# Study Guide: Nanobody Changes Against a DUF1987 Domain Protein

A tyrosine exposed on a loop is the landmark of this site. It offers a binder a broad aromatic face, with an acidic glutamate two positions away and a second tyrosine nearby on another loop. The target is a bacterial DUF1987 domain-containing protein, and the binder is a nanobody, a single antibody domain that makes its contacts through three loops, CDR1, CDR2 and CDR3. The structures and outcomes below are computed predictions; no assay stands behind them.

Target sequence: MEPIHREATTSTPTIHFDPVQHVLQISGESYPENAIAYYAPLIDALSTYLGEPAANLTIKLNVRYLNTSSVKSLMDIFDIADEAHRRGQTVEVYWYHDIDDDRSLQIAEEFSEDLTLPFHTEALSNGNTV

Starting binder sequence: QVQLQESGGGLEQPGGSLRLSCATSGVNIRILGMGWYRQAPGKQRELVATFYGDDPAKYADFVEGRFTISRDNAKNTVYLQMNGLRPEDTAVYYCHARIAPEGSMVAYDYWGQGTQVTVSS

The two are predicted to dock like this:
Amino acid sequence: MEPIHREATTSTPTIHFDPVQHVLQISGESYPENAIAYYAPLIDALSTYLGEPAANLTIKLNVRYLNTSSVKSLMDIFDIADEAHRRGQTVEVYWYHDIDDDRSLQIAEEFSEDLTLPFHTEALSNGNTV
Amino acid sequence: QVQLQESGGGLEQPGGSLRLSCATSGVNIRILGMGWYRQAPGKQRELVATFYGDDPAKYADFVEGRFTISRDNAKNTVYLQMNGLRPEDTAVYYCHARIAPEGSMVAYDYWGQGTQVTVSS
Repeated sequence: MEPIHREATTSTPTIHFDPVQHVLQISGESYPENAIAYYAPLIDALSTYLGEPAANLTIKLNVRYLNTSSVKSLMDIFDIADEAHRRGQTVEVYWYHDIDDDRSLQIAEEFSEDLTLPFHTEALSNGNTV
Repeated sequence: QVQLQESGGGLEQPGGSLRLSCATSGVNIRILGMGWYRQAPGKQRELVATFYGDDPAKYADFVEGRFTISRDNAKNTVYLQMNGLRPEDTAVYYCHARIAPEGSMVAYDYWGQGTQVTVSS
């Protein structure tokens, strides 16, 4: 499976999907006008990747702002990951946030409310990047 | 509620100048970025000039140094100084703002109603 690399723009985040290292990283801000079209290649790749019973995945997010359609697209990604977790695959999420960012912790709780996979919130310290 | 108020469009001759302005109003908001887009008849809307956060201003290639975006943070207002106007600059110019309510990670895009710029000849 081919990796996905998308550089950030003023309206879209950095995305790095590495099926060899079993990691998906999404960082920055997401405001695509057409989030379905923007996220479809990533969602299709994840569905195919996690369709293999032995596939594992760590999802790492460091997002600052999202439009409403991006919120929906992230929820779709988490649902795909959670279905793989419920099938017995090792799939987990790390949600990174700035220290004392209550709004980030609240949206993380909303994303994770109906998920069964491990969903970790991690405070960033100086010099951290994801 | 957020409101964008545009002004400064009009009719000019080639080589002339116009200054567009767009004031943003609203309470308990964080302005993440502002800019100008334009749409000529039969064409898609295109970026003219923007700034986001503390990043330097970004301009479309067709601007060729003729336009300058600036801001007055005390008035929550952005300006587009348009010099060396050409007939191909004829379009409706839209103010754009990306704004999140204070305390929210969810941001929204707001657009003005547009102001017509016409360069005759």

Residues are numbered sequentially along each chain as shown. The landmark is the target's Tyr31, its acidic neighbor is Glu33, and the second tyrosine is Tyr65. In the starting model, the binder's Leu32 in CDR1 lies against both tyrosines. CDR3 runs beside the target's 63–68 stretch and reaches Arg103, Ser104 and Ile107 on a helix. CDR2 sits near the target's Thr10.

Each candidate is compared with the reference, meaning the best design so far. Try to answer each question before reading its result.

## L32E + S104G + Y108V

In the reference, the binder's Leu32 rests on the target's Tyr31 and Tyr65. Its Ser104, in CDR3, makes a backbone hydrogen bond to the target's Arg103, and its Tyr108 covers the target's Thr68. Does L32E + S104G + Y108V confer improved recognition of the target?

Result: No, predicted recognition worsens by a large margin, and the reference stays. The model gives no trustworthy placement, so no new contacts can be read. One likely factor is the charged glutamate replacing a greasy leucine between two aromatic rings, but the three changes cannot be separated here.

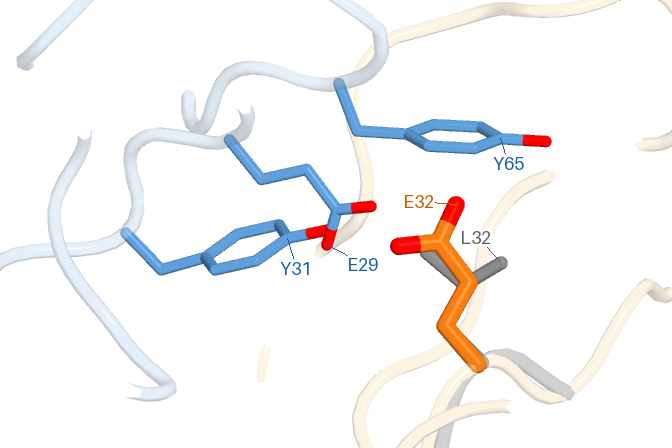
L32E, with the old side chain in gray, the new one in orange and the target's Glu29, Tyr31 and Tyr65 in blue, the variant laid onto the earlier design's pose. Only one of the repeated predictions is pictured each time, with dashes for its possible hydrogen bonds; some don't hold up in repeat predictions, and the text doesn't count them.

## V106S

The binder's Val106, in CDR3, makes only light contact with the target's Leu66, Asn67, Thr68, Val71 and Ile107. Does V106S hurt the binder's binding?

Result: Yes, it is predicted to hurt binding badly, and the reference stays. The interface is no longer reliably placed. Serine is smaller and more polar than valine, which probably suits the greasy side chains of Leu66, Val71 and Ile107 poorly.

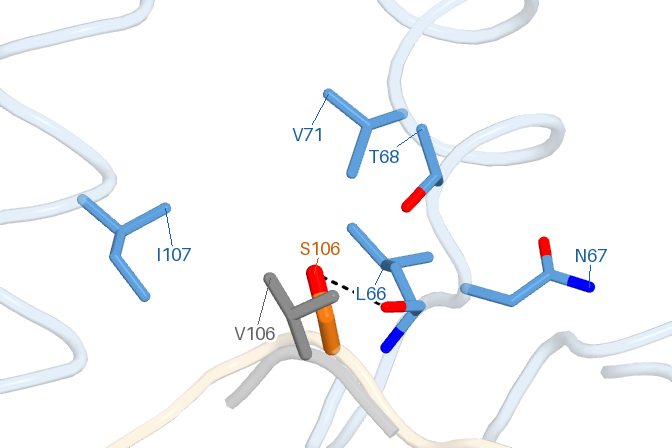
V106S beside the target's Leu66, Asn67, Thr68, Val71 and Ile107.

## R98Y + A100E

The binder's Arg98, in CDR3, hydrogen-bonds to the backbone of the target's Thr10 and to Ser11, and lies along Tyr31. The binder's Ala100 sits against the target's Tyr65. Is the R98Y + A100E variant worth synthesizing if the goal is tighter binding?

Result: No, it probably binds much worse, according to the prediction, and the reference stays. No dependable pose emerges. The pair removes a positive charge and adds a negative one, which may upset the local charge balance, though neither change can be blamed alone.

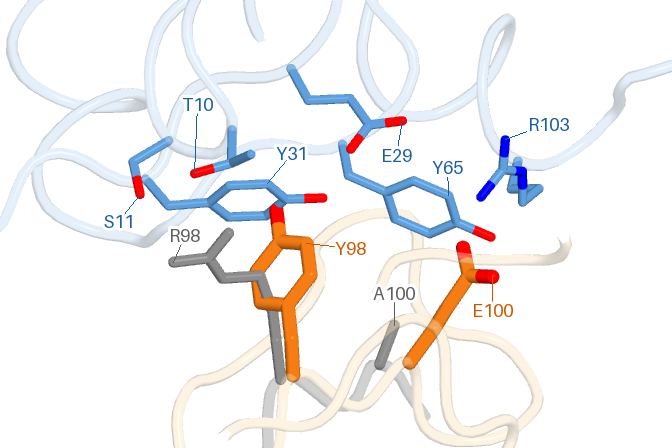
R98Y and A100E near the target's Thr10, Ser11, Glu29, Tyr31, Tyr65 and Arg103, the variant laid onto the earlier design's pose.

## Y52Q

The binder's Tyr52, in CDR2, lies against the target's Thr10. What's the binding verdict on Y52Q?

Result: Unfavorable, with plainly weaker predicted binding; the reference stays. Gln52 keeps only a faint contact with Thr10, and the binder's Arg98 loses its hydrogen bond to the target's Ser11. Glutamine lacks the broad aromatic surface of tyrosine, which probably explains the thinner contact.

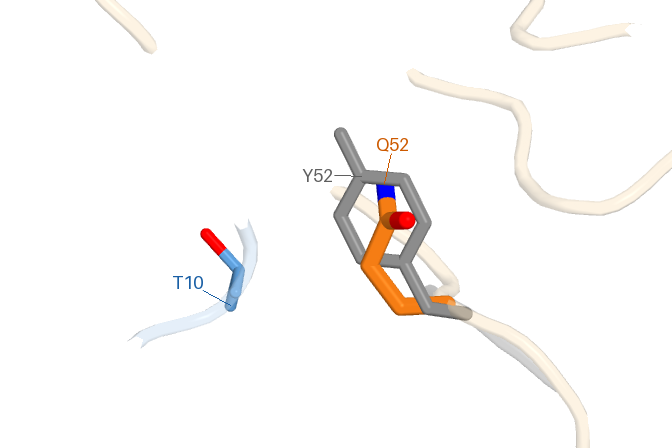
Y52Q beside the target's Thr10.

## S104D

The binder's Ser104 makes a backbone hydrogen bond to the target's Arg103. Would you kindly say whether the S104D variant is a gain or a loss for binding?

Result: Seemingly a loss, and a plain one, in the prediction; the reference stays. Asp104 keeps the same backbone hydrogen bond. An acid near an arginine sounds attractive, yet no salt bridge appears, and the listed contacts do not explain the drop.

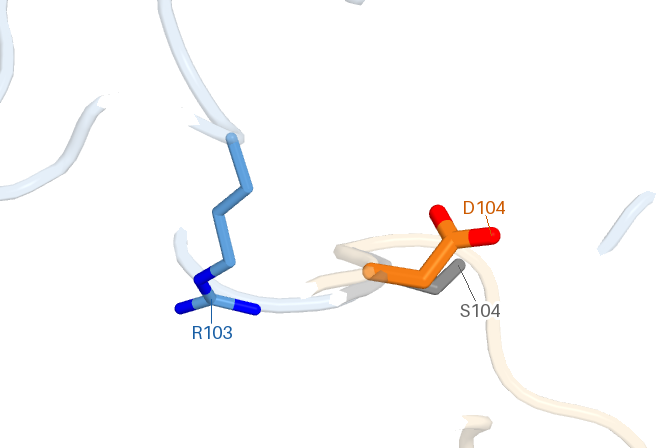
S104D beside the target's Arg103.

## R98M

The binder's Arg98 still hydrogen-bonds to the target's Thr10 backbone and to Ser11, and lies along Tyr31. Does R98M confer improved recognition of the target?

Result: No; predicted recognition is about the same, and the reference stays. Met98 touches the target's Tyr31 and Asn67. Elsewhere, the binder's Arg30 now rests on Tyr65, Tyr52 reaches Tyr31 and Asp55 hydrogen-bonds to Thr10, while Ala107 leaves Tyr31. The new contacts may offset the loss of arginine's hydrogen bonds.

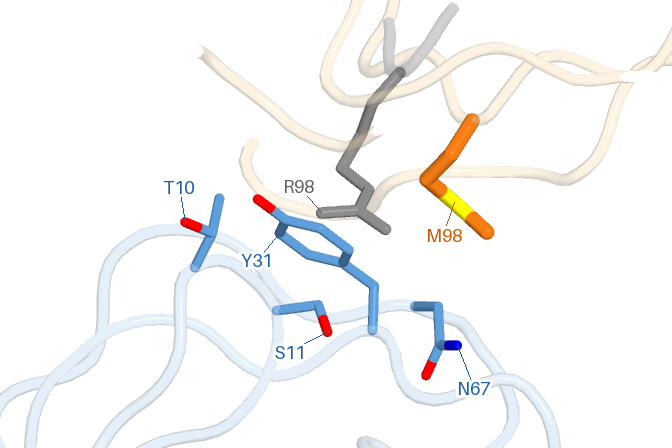
R98M near the target's Thr10, Ser11, Tyr31 and Asn67.

## L32F

The binder's Leu32 sits against the target's Tyr31 and Tyr65. Does L32F hurt the binder's binding?

Result: Yes, it is predicted to hurt binding severely, and the reference stays. The model cannot place this candidate reliably. Phenylalanine is also greasy, so its larger, rigid ring may be what this spot cannot accommodate.

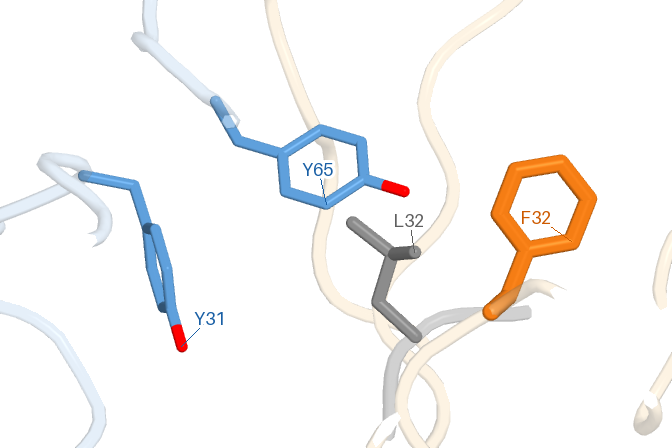
L32F beside the target's Tyr31 and Tyr65.

## R98P + M105I

The binder's Arg98 has the hydrogen bonds and Tyr31 contact described above. Its Met105, in CDR3, nestles among the target's Val63, Arg64, Arg103, Ser104 and Ile107, and pairs backbone to backbone with Leu66. Is the R98P + M105I variant worth synthesizing if the goal is tighter binding?

Result: Yes, likely worth it: the prediction is plainly better, and this candidate becomes the reference. Pro98 keeps contact with the target's Tyr31. Ile105 keeps the Leu66 pairing and most of its neighbors, gaining Tyr65 and losing Val63. The binder's Arg30 now meets Tyr65, Tyr37 meets Glu33 and Tyr52 meets Ser11, while Ser104's backbone bond to Arg103 and Ala107's contact with Tyr31 disappear. Isoleucine's compact, greasy shape may suit the pocket, but the credit is shared between the two changes.

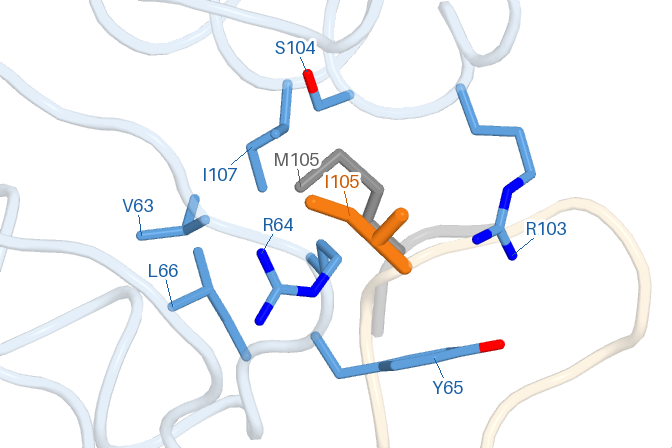
M105I among the target's Val63, Arg64, Tyr65, Leu66, Arg103, Ser104 and Ile107.

## S104Q + V106N

In the new reference, the binder's Ser104 only grazes the target's Tyr65 and Arg103, and its Val106 lightly meets Leu66, Thr68 and Ile107. What's the binding verdict on S104Q + V106N?

Result: Unfavorable, with much weaker predicted binding; the reference stays. No pose can be trusted. Polar asparagine probably fits poorly beside Leu66 and Ile107, in keeping with V106S, but the glutamine may contribute too.

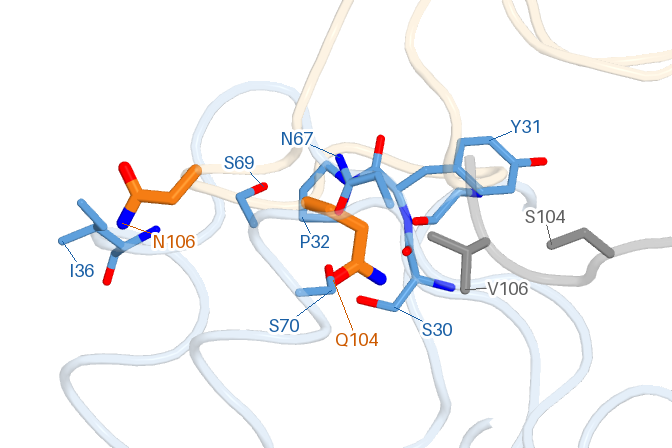
S104Q and V106N near the target's Ser11, Ser30, Tyr31, Pro32, Ile36, Asn67, Ser69 and Ser70, the variant laid onto the earlier design's pose.

## S104P

The binder's Ser104 has the same slight contact with the target's Tyr65 and Arg103. Would you kindly say whether the S104P variant is a gain or a loss for binding?

Result: Seemingly a loss, and a large one, in the prediction; the reference stays. The binding pose becomes unreliable. Proline stiffens the backbone, so it may keep CDR3 from adopting the shape it needs.

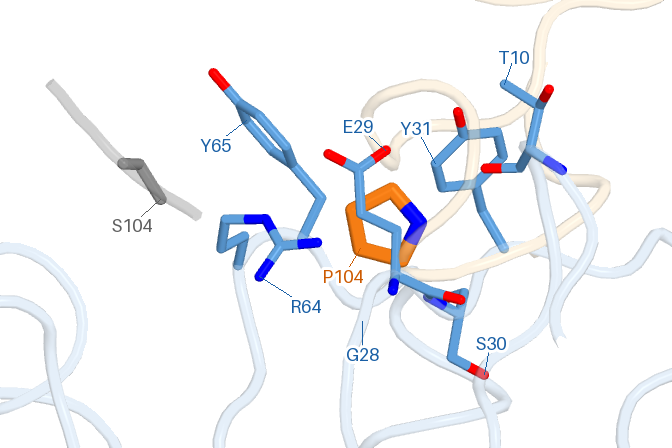
S104P near the target's Thr10, Gly28, Glu29, Ser30, Tyr31, Arg64 and Tyr65, the variant laid onto the earlier design's pose.

## A107Y + Y108T

The binder's Ala107, in CDR3, pairs backbone to backbone with the target's Leu66 and Thr68 and touches Asn67. Its Tyr108 covers Thr68. Does A107Y + Y108T confer improved recognition of the target?

Result: No, predicted recognition worsens greatly, and the reference stays. No settled interface is found. A bulky tyrosine in place of a small alanine may crowd the paired strands, though the loss of Tyr108's ring could matter as well.

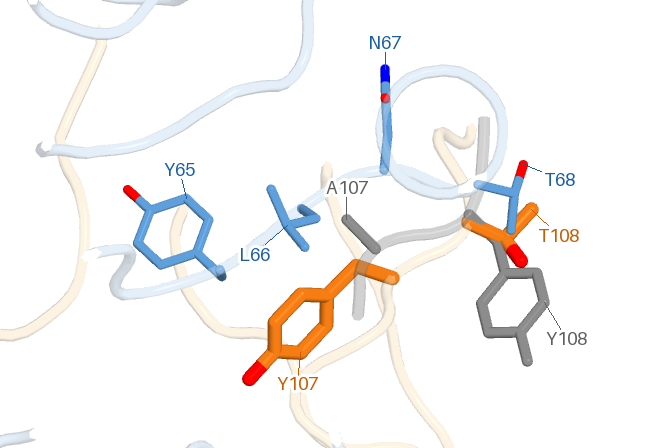
A107Y and Y108T beside the target's Tyr65, Leu66, Asn67 and Thr68.

## G53A + D55W

Both positions are in CDR2. The binder's Gly53 just reaches the target's Thr10, and its Asp55 hydrogen-bonds to that same threonine. Does G53A + D55W hurt the binder's binding?

Result: Yes, it is predicted to hurt binding badly, and the reference stays. Ala53 has no lasting contact. Trp55 covers the target's Ala8, Thr9 and Thr10, while the binder's Tyr52 loses Ser11. The tryptophan's added surface apparently does not repay the lost hydrogen bond, although the two changes are not tested apart.

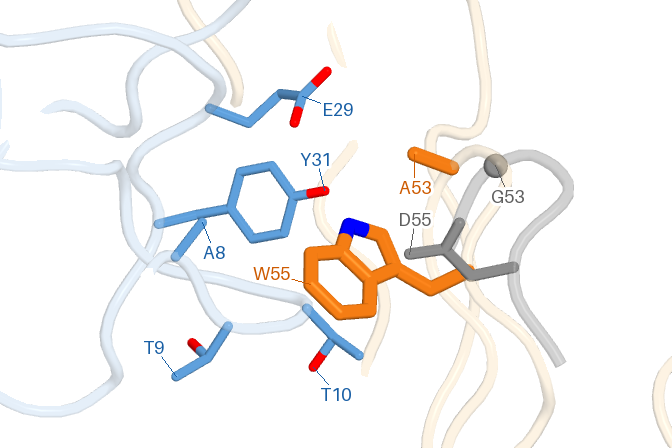
G53A and D55W near the target's Ala8, Thr9, Thr10, Glu29 and Tyr31, the old binder laid onto the new pose.

## Y52R

The binder's Tyr52 now lies against the target's Thr10, Ser11 and Tyr31. Is the Y52R variant worth synthesizing if the goal is tighter binding?

Result: Yes, likely worth it: predicted binding is plainly better, and this candidate becomes the reference. Arg52 hydrogen-bonds to the backbone of the target's Tyr31 and Pro32 and lies against Tyr31 and Glu33. The binder's Asp54 and Asp55 gain backbone hydrogen bonds to Thr10, and Asp55 also bonds to Thr9. In exchange, Tyr37 leaves Glu33, Pro98 leaves Tyr31 and Asp109 loses a hydrogen bond to Asn67. Arginine's positive charge probably suits the acidic Glu33.

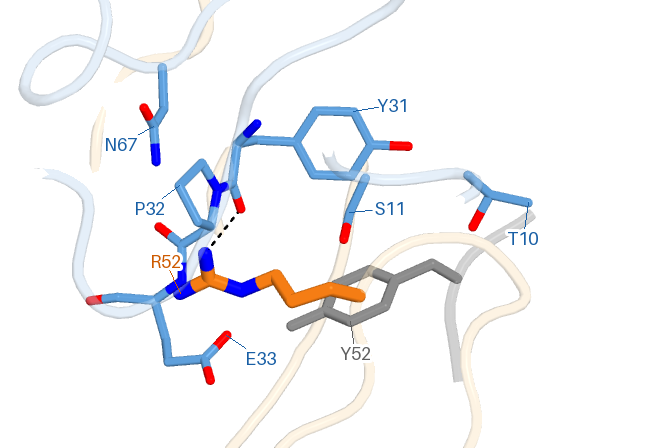
Y52R near the target's Thr10, Ser11, Tyr31, Pro32, Glu33 and Asn67.

## G53I + I105N + V106L

The binder's Gly53 skims the target's Thr10 and Tyr31. Its Ile105 sits among Arg64, Tyr65, Arg103, Ser104 and Ile107 and pairs with Leu66, while Val106 rests on Val71 and Ile107. What's the binding verdict on G53I + I105N + V106L?

Result: Unfavorable, with far weaker predicted binding; the reference stays. The model offers no dependable pose. Polar asparagine in Ile105's greasy setting is a plausible contributor, but three changes arrive together.

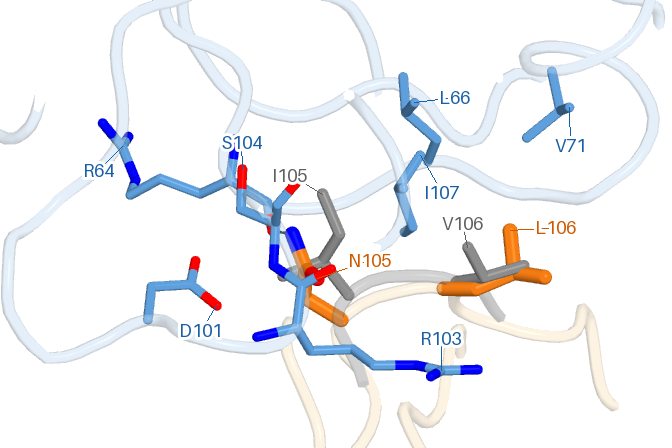
I105N and V106L near the target's Arg64, Leu66, Val71, Asp101, Arg103, Ser104 and Ile107.

## G33A + P98E + D109E

The binder's Gly33, in CDR1, and its Pro98 have no steady contact with the target in the current reference. Its Asp109 only brushes Thr68. Would you kindly say whether the G33A + P98E + D109E variant is a gain or a loss for binding?

Result: Seemingly a gain, and a plain one, in the prediction; this candidate becomes the reference. Glu98 hydrogen-bonds to the target's Asn67, whereas Ala33 and Glu109 make no steady contact. The binder's Arg52 gains Ser11 but loses its bond to the Pro32 backbone. Asp54 loses its backbone bond to Thr10, and Asp55 its bond to Thr9. The polar pairing of Glu98 with Asn67 may help, but the credit cannot be divided.

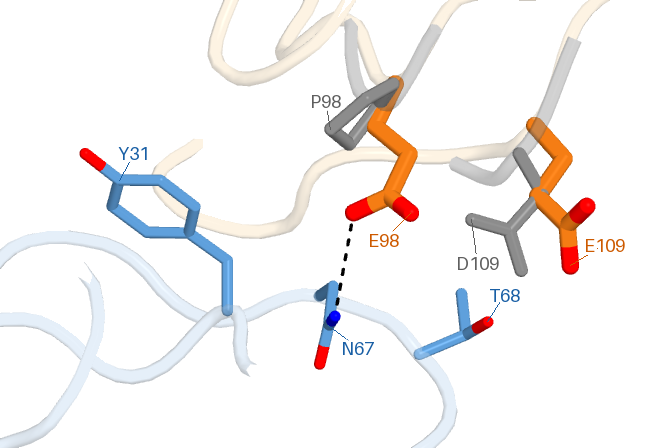
P98E and D109E near the target's Tyr31, Asn67 and Thr68.

## A107P + Y108L

The binder's Ala107 pairs backbone to backbone with the target's Leu66 and Thr68, and its Tyr108 covers Thr68. Does A107P + Y108L confer improved recognition of the target?

Result: No, predicted recognition worsens greatly, and the reference stays. No reliable placement remains. Proline lacks the backbone hydrogen other residues carry, which may disrupt the pairing, though Y108L could share the blame.

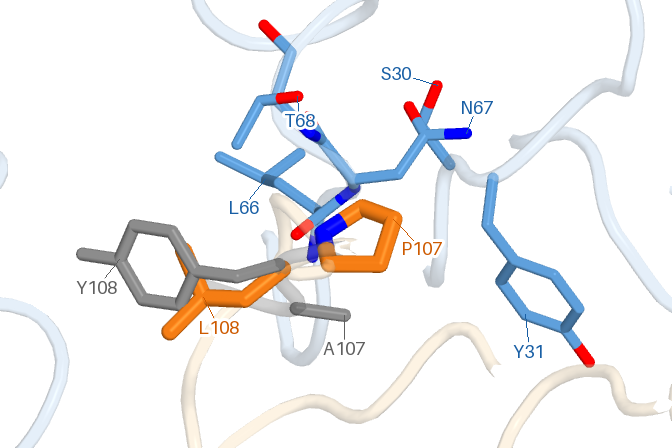
A107P and Y108L near the target's Ser30, Tyr31, Leu66, Asn67 and Thr68, the variant laid onto the earlier design's pose.

## R52F

The binder's Arg52 lies against the target's Ser11, Tyr31 and Glu33 and hydrogen-bonds to the backbone of Tyr31. Does R52F hurt the binder's binding?

Result: Yes, it is predicted to hurt binding severely, and the reference stays. Phe52 touches only Glu33. Phenylalanine has neither arginine's charge nor its hydrogen-bonding ability, a likely reason for the loss.

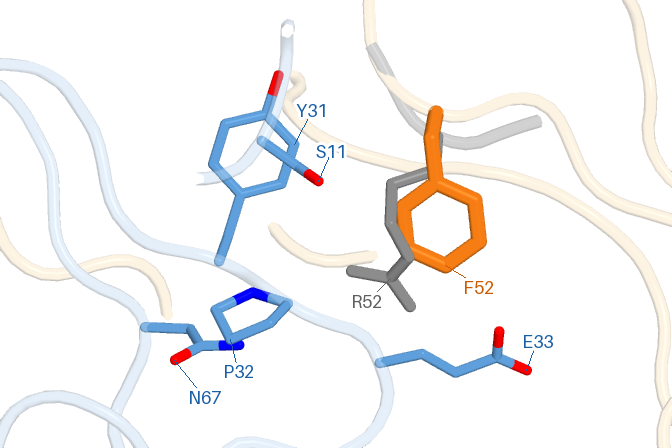
R52F near the target's Ser11, Tyr31, Pro32, Glu33 and Asn67.

## G103Y + I105L

The binder's Gly103, in CDR3, lightly meets the target's Arg103. Its Ile105 holds its place among Arg64, Tyr65, Arg103, Ser104 and Ile107 and pairs with Leu66. Is the G103Y + I105L variant worth synthesizing if the goal is tighter binding?

Result: No, it probably binds much worse, according to the prediction, and the reference stays. The pose cannot be trusted. Replacing glycine with bulky tyrosine may cause crowding, but the subtler I105L change cannot be cleared.

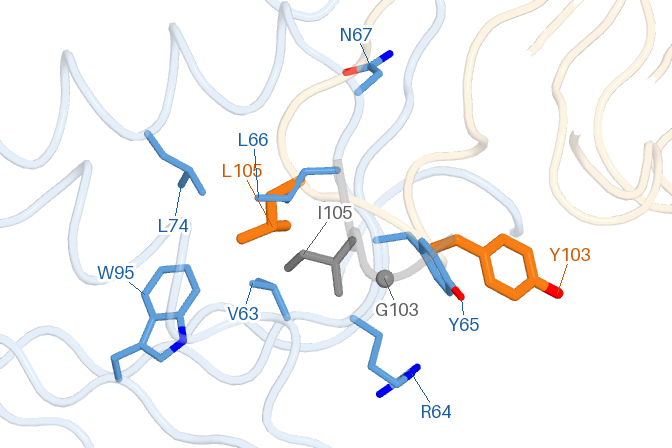
G103Y and I105L near the target's Val63, Arg64, Tyr65, Leu66, Asn67, Leu74 and Trp95, the variant laid onto the earlier design's pose.

## The overall best design

The best design is the one reached with G33A + P98E + D109E, which also carries Y52R and M105I. It is predicted to be far better than the starting binder.

Final binder sequence: QVQLQESGGGLEQPGGSLRLSCATSGVNIRILAMGWYRQAPGKQRELVATFRGDDPAKYADFVEGRFTISRDNAKNTVYLQMNGLRPEDTAVYYCHAEIAPEGSIVAYEYWGQGTQVTVSS

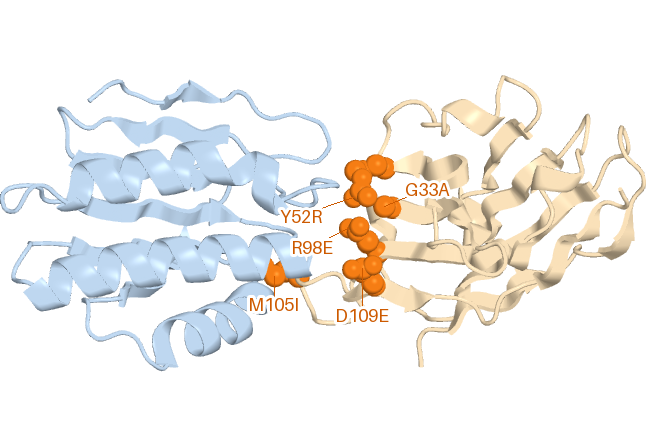
The whole final complex, with the target in pale blue, the binder in pale orange and the side chains that differ from the start as orange spheres.

## What this target wants from a binder

The predictions favor a greasy, well-fitted CDR3. Ile105 sits at its center, and Val106 rests on the target's Val71 and Ile107. Serine alone at 106 is predicted to fail. Asparagine or leucine at 105 appears only in losing combinations, so the case against each is weaker. Ala107 and Tyr108 are best left alone: both paired replacements lose, without showing which position matters more.

In CDR1, leucine at 32 suits the space between Tyr31 and Tyr65. Phenylalanine alone fails, and glutamate fails in company. In CDR2, position 52 favors a long, positively charged side chain near Glu33; arginine outperforms tyrosine and phenylalanine in direct comparisons, and glutamine falls below tyrosine. The final model also shows salt bridges from the binder's Arg30 to Glu29 and from its Lys58 to Glu33, so positive charge facing this acidic edge looks worth keeping. Asp55 hydrogen-bonds to Thr10, and its only tested replacement, made alongside G53A, loses.

Position 98 is more forgiving: methionine roughly matches arginine, while proline and then glutamate appear in improved combinations. Position 104 is less so, since aspartate and proline each lose on their own. The predictions therefore advise against polar side chains at 106, added bulk at 32, and proline at 104.